Client: What is the target?

Consultant: It is a DUF1330 domain-containing protein from Marinomonas mediterranea, possibly just one domain of it. The site combines a helical stretch with neighboring strands and loops.

Client: The target sequence is MSVFAVVELTVTDPSWMEKYSENVTPMLLKCGGRYVTATETIDLIEGSDKPQLMGIVEFPSREKAKEFYNSDEYSPYRDARLKGAKCRYLLIDVENGES

The starting binder is DEEEEFEILIRLTRAKLLVLAFLVILEKAFDKISDEDGKKAVKQRKEHLRKFFEALDEFMKNGFDVDEVEELIDKIEEAIEDIFKDARELLKRR

Here is the predicted structure of the unmutated complex.
């Protein structure tokens, strides 16, 4: 069962973003991930604390999503992101998107 | 072939994320600038990056020609370098 990694991000210190953008995509792809979207265009319909950016990445399984997130090669980029941004990172099940 | 398409997908994804990163960087710079000419320059740079983002998004949604992707990525890299030049000059004015 595939999953979406749903990431909300509000950047407090952008110094990490260039290297992150340049280096992380191959790591994510190795684990079978693909971007569904990444965007700054977000309309807050209800609630509070609109994130500055959102990304949605589909992984083939929860195990693969966690493999990417916990990998040694990703760790320094993850840690830099956490220091430089307010983040919410969720994995949700996707029953099937086909039909 | 499949290897070439995979490499192009990596490049498109990196370019899209870089454009988003520099839109954030410019937003932070805009908030710090009190000079009206500086604010206008940042606003123009943001608008150029948003047009690049739209073009990348179209390629990812509708398919792409390798030569067109490479040309767009070169333009994006040039625009990013110009942003670095502007940032250095703005910091000297402080």
């Amino acid at each position: 069962m595939s999953v979406f990694a749903v990431v909300e991000l509000t950047v407090t210190d952008p110094s990490w973003m260039e290297k992150y953008s340049e280096n992380v995509t191959p790591m994510l792809l190795k684990c079978g991930g693909r971007y569904v979207t990444a965007t700054e265009t977000i309309d807050l319909i209800e609630g509070s604390d609109k994130p500055q950016l959102m990304g949605i990445v589909e992984f083939p399984s929860r195990e693969k999503a966690k493999e990417f997130y916990n990998s040694d090669e990703y760790s320094p980029y993850r840690d830099a992101r956490l220091k430089g941004a307010k983040c919410r990172y969720l994995l949700i099940d996707v029953e099937n998107g086909e039909s | 072939d499949e290897e070439e398409e995979f490499e192009i997908l990596i490049r498109l994804t990196r370019a899209k994320l870089l454009v988003l990163a520099f839109l954030v960087i410019l937003e932070k710079a805009f908030d710090k600038i009190s000079d009206e000419d500086g604010k206008k320059a940042v606003k123009q740079r943001k608008e150029h990056l948003r047009k690049f983002f739209e073009a990348l998004d179209e390629f990812m949604k509708n398919g792409f020609d390798v030569d067109e992707v490479e040309e767009l990525i070169d333009k994006i890299e040039e625009a990013i370098e110009d942003i670095f030049k502007d940032a250095r000059e703005l910091l000297k004015r402080r």

How do they meet?

Consultant: The binder's first helix lies along target residues P14 to L29 and reaches V11, Y35, A38 to E40, Q52 and L53. Every structure and binding effect described here is a computational prediction, not a measurement.

Client: What do the binder mutations F6H, A21F and R50K do together? F6 rests on target L29, A21 touches target M17, and R50 forms a salt bridge with target E40.

Consultant: The variant ranks lower than the start, which remains the current lead. Its placement on the target is uncertain. Phenylalanine may be too bulky for alanine's spot, but the three effects cannot be separated.

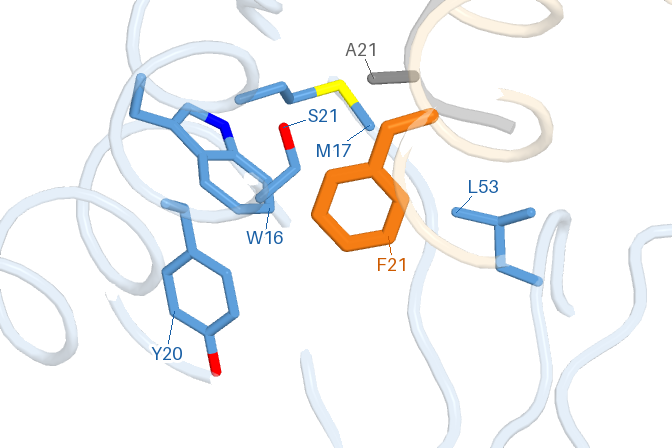
A21F beside target M17, Y20 and S21, with the old side chain gray, the new one orange and target residues blue. Here and below, any dashes link polar atoms that lie close in one sampled model; the text counts only contacts that most of the models share.

Client: What about F53H, in the second helix? F53 only grazes target A38 and T39.

Consultant: Predicted binding is improved, making this the current lead. H53 hydrogen-bonds to the backbone of target A38, and binder K16 now packs against that residue too. Histidine probably helps by supplying a polar partner that phenylalanine cannot.

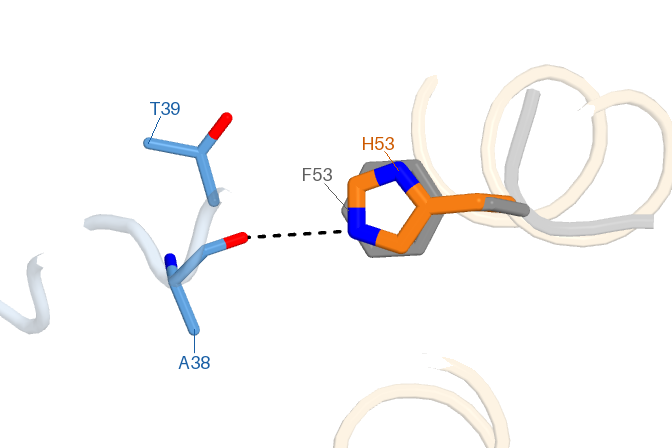
F53H with target A38 and T39.

Client: Suppose we add F6Y, A21N and V24A. F6 and A21 touch target L29 and M17, while V24 sits among target V11, M17, Q52 and L53.

Consultant: That ranks far lower than the current lead, with no reliable binding position. Shrinking V24 could leave a hollow, and asparagine could crowd position 21, though neither is isolated here.

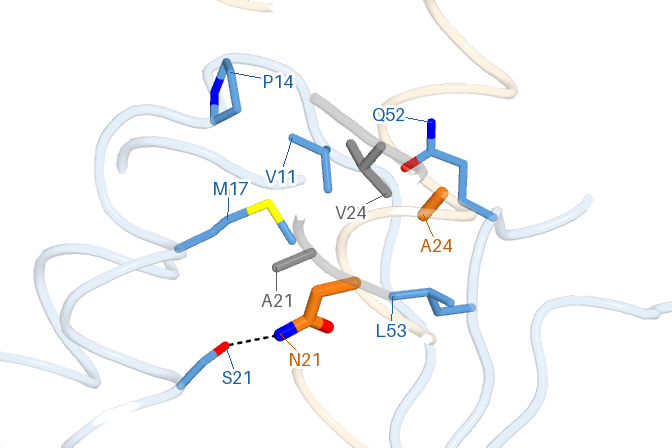
V24A and A21N near target V11, M17, S21 and L53.

Client: And T13L, R14K and L20K? T13 contacts target T25 and Y35, R14 hydrogen-bonds to target E22's backbone, and L20 lies against target A38, T39 and E40.

Consultant: Predicted binding is greatly reduced, and the model cannot settle on a pose. Putting a charge in leucine's packing position is one possible cause.

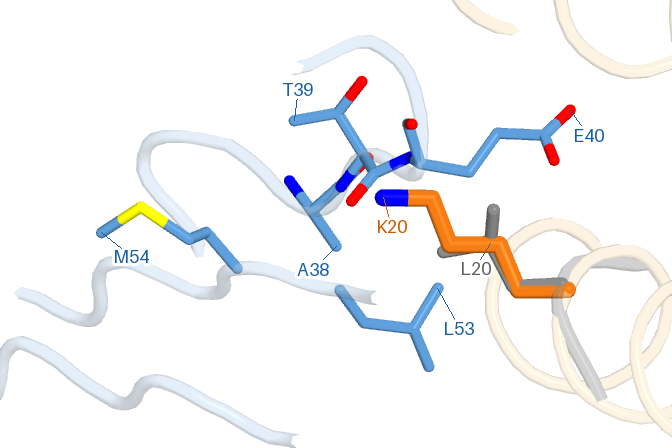
L20K, overlaid on the earlier design's pose, near target A38, T39 and E40.

Client: How does L20M fare alone, replacing that same leucine against target A38 to E40?

Consultant: It is far inferior by the score. M20 keeps target A38 and T39 but trades E40 for L53, and binder L18 loses touch with target E22. Hydrophobicity alone seems insufficient here; leucine's branched shape probably matters.

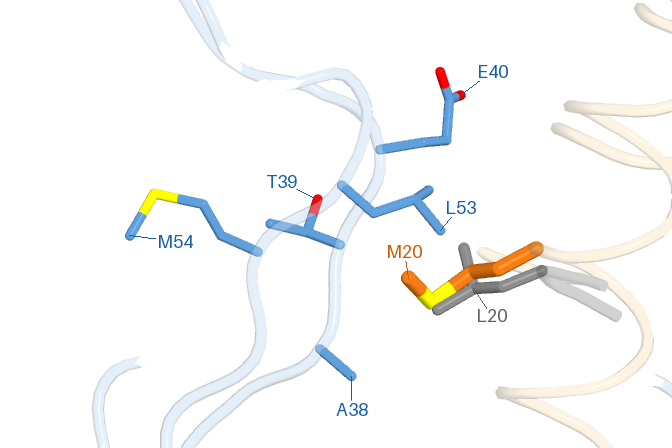
L20M among target A38, T39, E40 and L53.

Client: Take A21Q, F22W and L23I. The original residues contact target M17, E18 and E40, respectively.

Consultant: This variant ranks much lower, and its contacts are too uncertain to read. Larger side chains at 21 and 22 might keep the helix from seating, but no single mutation can be blamed.

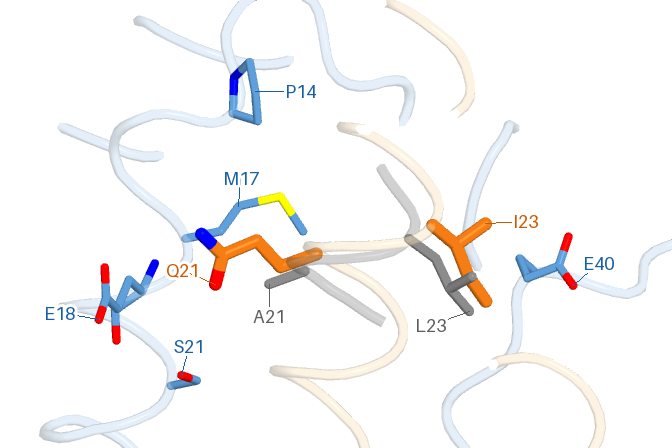
A21Q and L23I near target M17, S21 and E40.

Client: What happens with F84K, in the third helix? F84 just brushes target E18.

Consultant: It ranks higher and becomes the current lead, carrying H53 along. K84 forms a salt bridge with target E18, so the gain plausibly comes from giving that acid a positive partner in place of a marginal aromatic contact.

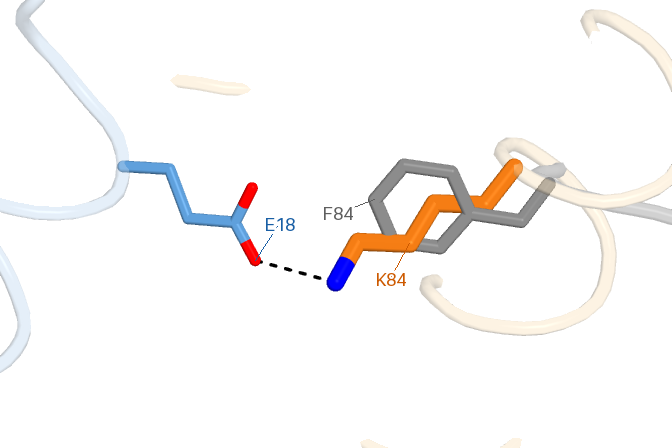
F84K with target E18.

Client: And L18M? Binder L18 lies across target E18, S21 and E22.

Consultant: Predicted binding is essentially unchanged, so leucine stays. Methionine touches the same three residues, suggesting that it covers this surface about as well.

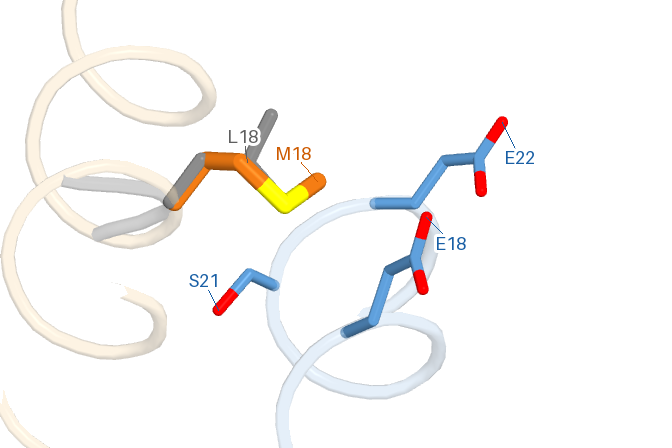
L18M beside target E18, S21 and E22.

Client: Consider T13H, K28H and R94E. T13 touches target T25 and Y35. K28 hydrogen-bonds to target V11's backbone and rests on target P14, while R94 has no lasting contact.

Consultant: The variant ranks about level with the current lead and is not kept. H13 retains only target Y35, H28 preserves lysine's contacts and adds target T12, and E94 makes no stable contact. The effects may be small or may cancel.

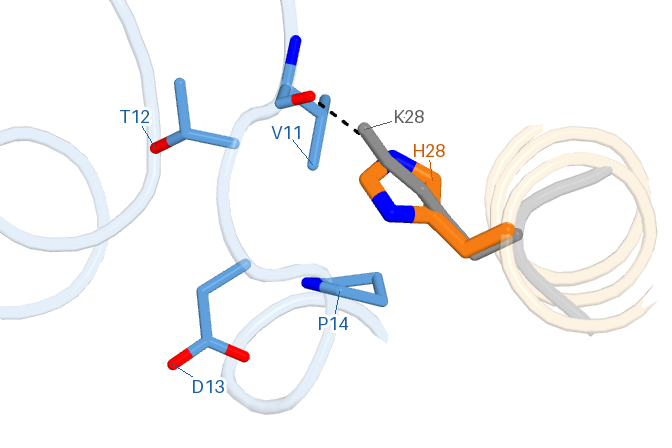
K28H beside target V11, T12 and P14.

Client: What of R14K, L18V and V24I? R14 now packs against target E22, L18 spans target E18, S21 and E22, and V24 meets target V11, M17, Q52 and L53.

Consultant: Together they are inferior by the score. K14 shifts to target T25, V18 reaches only target S21, and I24 keeps valine's partners. Reduced coverage of the target helix may be responsible, although extra bulk at 24 could contribute.

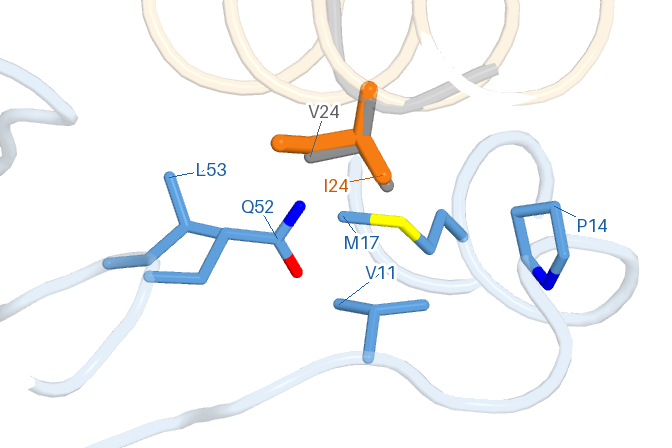
V24I among target V11, M17, Q52 and L53.

Client: Does T13H matter by itself, given threonine's contacts with target T25 and Y35?

Consultant: Predicted binding hardly moves, and T13 stays. Histidine keeps target Y35 and loses T25, while binder I10 picks up target P26, perhaps compensating.

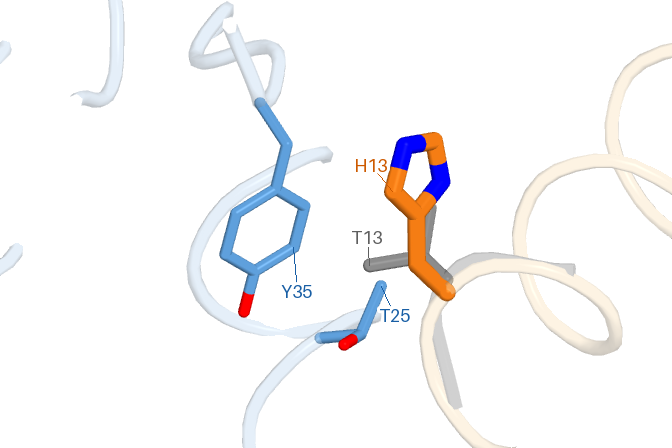
T13H with target T25 and Y35.

Client: How about F6Y, R14T and K28H? F6 touches target L29, R14 touches target E22, and K28 engages target P14 and the V11 backbone.

Consultant: This combination is superior by the score, and all three join the current lead. Y6 still rests on target L29, while T14 only skims target S21, E22 and T25. H28 keeps lysine's contacts and adds target T12, and binder I10 gains target P26. Better packing at both ends of the site is plausible, but no mutation earns individual credit. K28H also appeared in a variant that made no difference.

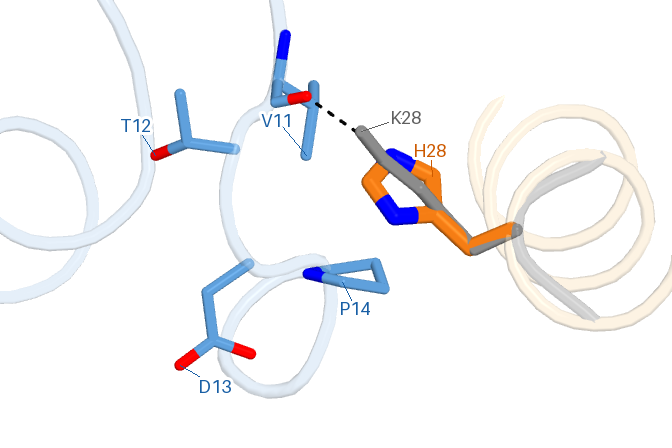
K28H next to target V11, T12 and P14.

Client: What does F22K do? Binder F22 packs against target E18.

Consultant: Predicted binding is sharply reduced, even though K22 forms a salt bridge with target E18. The ring's packing is probably worth more than that charge pair, especially as binder K84 already supplies one. The same substitution can thus have opposite effects at two positions facing one acid.

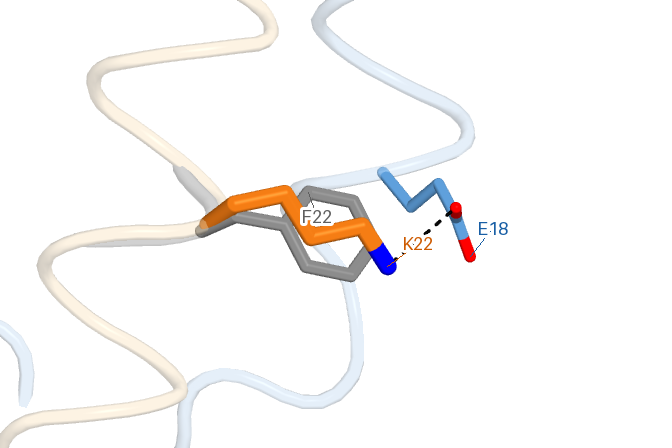
F22K with target E18.

Client: And L18E, where leucine covers target E18, S21 and E22?

Consultant: It ranks lower. The new glutamate packs only on target S21 and sits near the negative charge of target E22, so repulsion is a likely cause. Binder L17 also loses its backbone hydrogen bond to target S21.

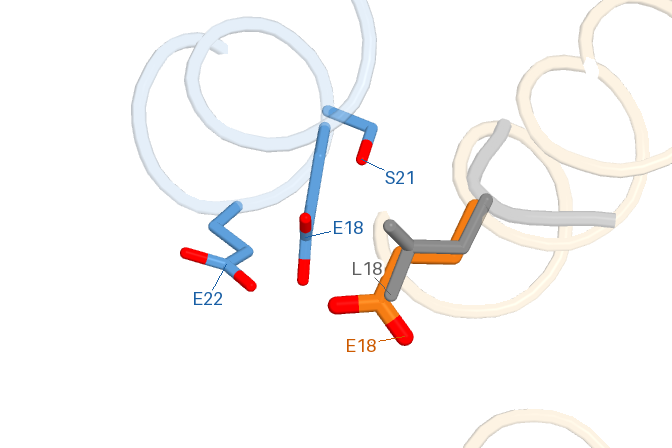
L18E near target E18, S21 and E22.

Client: What about E2D? Binder E2 has no consistent contact with the target.

Consultant: The two designs rank about equally, so E2 stays. Aspartate also makes no lasting contact and keeps the same charge, leaving little reason for a difference.

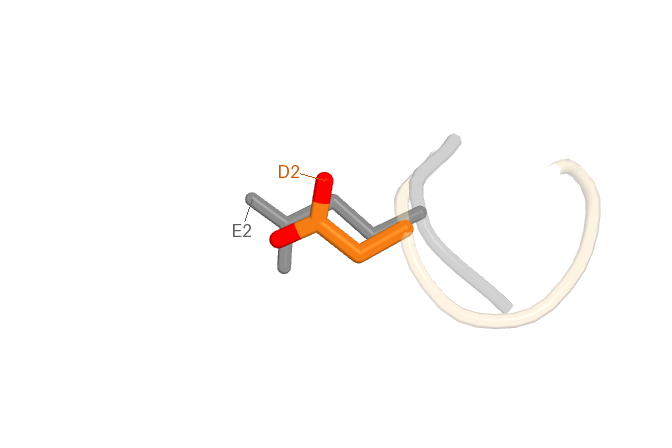
E2D, with no target residue close enough to be drawn.

Client: Suppose L18K replaces the leucine lying over target E18, S21 and E22.

Consultant: Predicted binding is about the same, and the current lead stands. K18 packs against target E22 and forms a salt bridge with it, perhaps offsetting its narrower coverage. Binder L17's hydrogen bond disappears here too, so that loss alone is unlikely to explain the glutamate result. Charge is the better explanation.

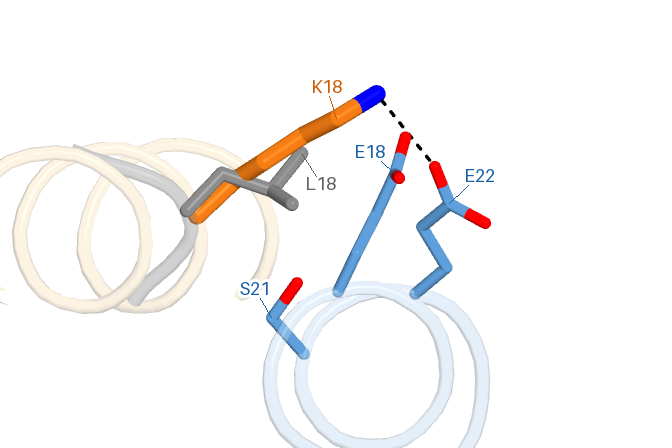
L18K near target E18, S21 and E22.

Client: How does A21H do alone? The alanine touches target M17.

Consultant: It ranks far lower, although H21 keeps that contact and adds a hydrogen bond to target S21. Every variant with a larger residue here ranks lower, which suggests that the helices approach too closely to accommodate one comfortably.

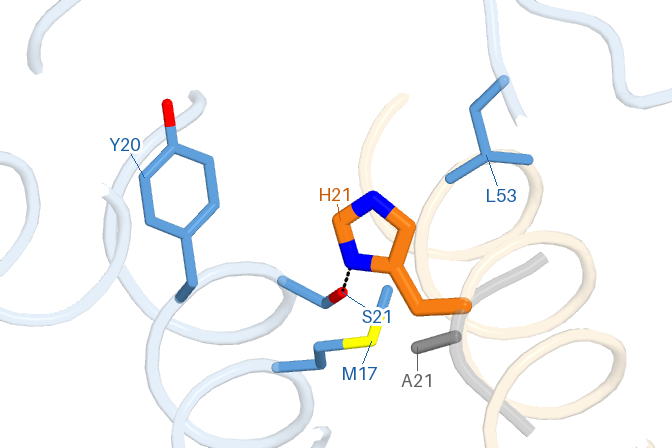
A21H beside target M17 and S21.

Client: What about T13H, L17N and F30Y? T13 contacts target T25 and Y35. L17 packs on target S21 and Y35, with a backbone hydrogen bond to S21, and F30 has no regular partner.

Consultant: By the score it is neither superior nor inferior, so the mutations are not kept. N17 preserves the interactions with target S21 and hydrogen-bonds to target Y35, possibly replacing the value of leucine's packing. H13 touches only target Y35, Y30 makes no persistent contact, and binder K16 loses target A38.

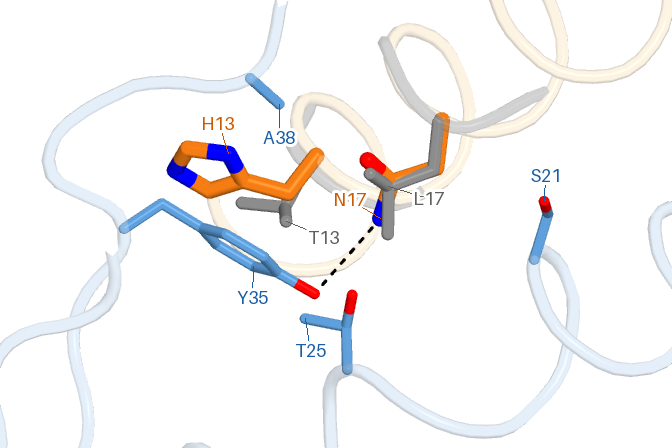
L17N and T13H near target S21, T25 and Y35.

Client: Which design is best overall?

Consultant: The one carrying F6Y, R14T, K28H, F53H and F84K. It ranks far higher than the start, and its interface is predicted with confidence.

Its sequence is DEEEEYEILIRLTTAKLLVLAFLVILEHAFDKISDEDGKKAVKQRKEHLRKFHEALDEFMKNGFDVDEVEELIDKIEEAIEDIKKDARELLKRR

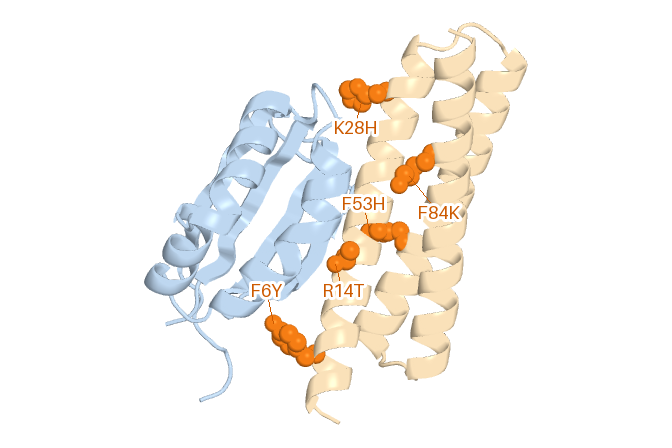
The final complex, with the target pale blue, the binder pale orange and side chains that differ from the start as orange spheres.

Client: So what does this target want from a binder?

Consultant: The predictions favor a closely fitted first helix, with leucine at binder position 20 against target A38 to E40, small alanine at 21 against target M17, and phenylalanine at 22 against target E18. Valine at 24 occupies the patch around target V11 and L53, although its replacements come only in combinations. At the ends, binder Y6 and I10 cover target L29, and H28 meets target P14 and the V11 backbone.

From the other helices, the predictions favor histidine at 53 for target A38's backbone and lysine at 84 for target E18, alongside the existing bridge from binder R50 to target E40. There is some freedom elsewhere: binder position 18 accepts leucine, methionine or lysine, 13 accepts threonine or histidine, and 17 appears to tolerate asparagine.

They argue against bulk at 21, methionine at 20, lysine at 22 and an acid at 18. On this target, a new hydrogen bond or salt bridge is predicted to help most at the margins, where it leaves the central packing intact.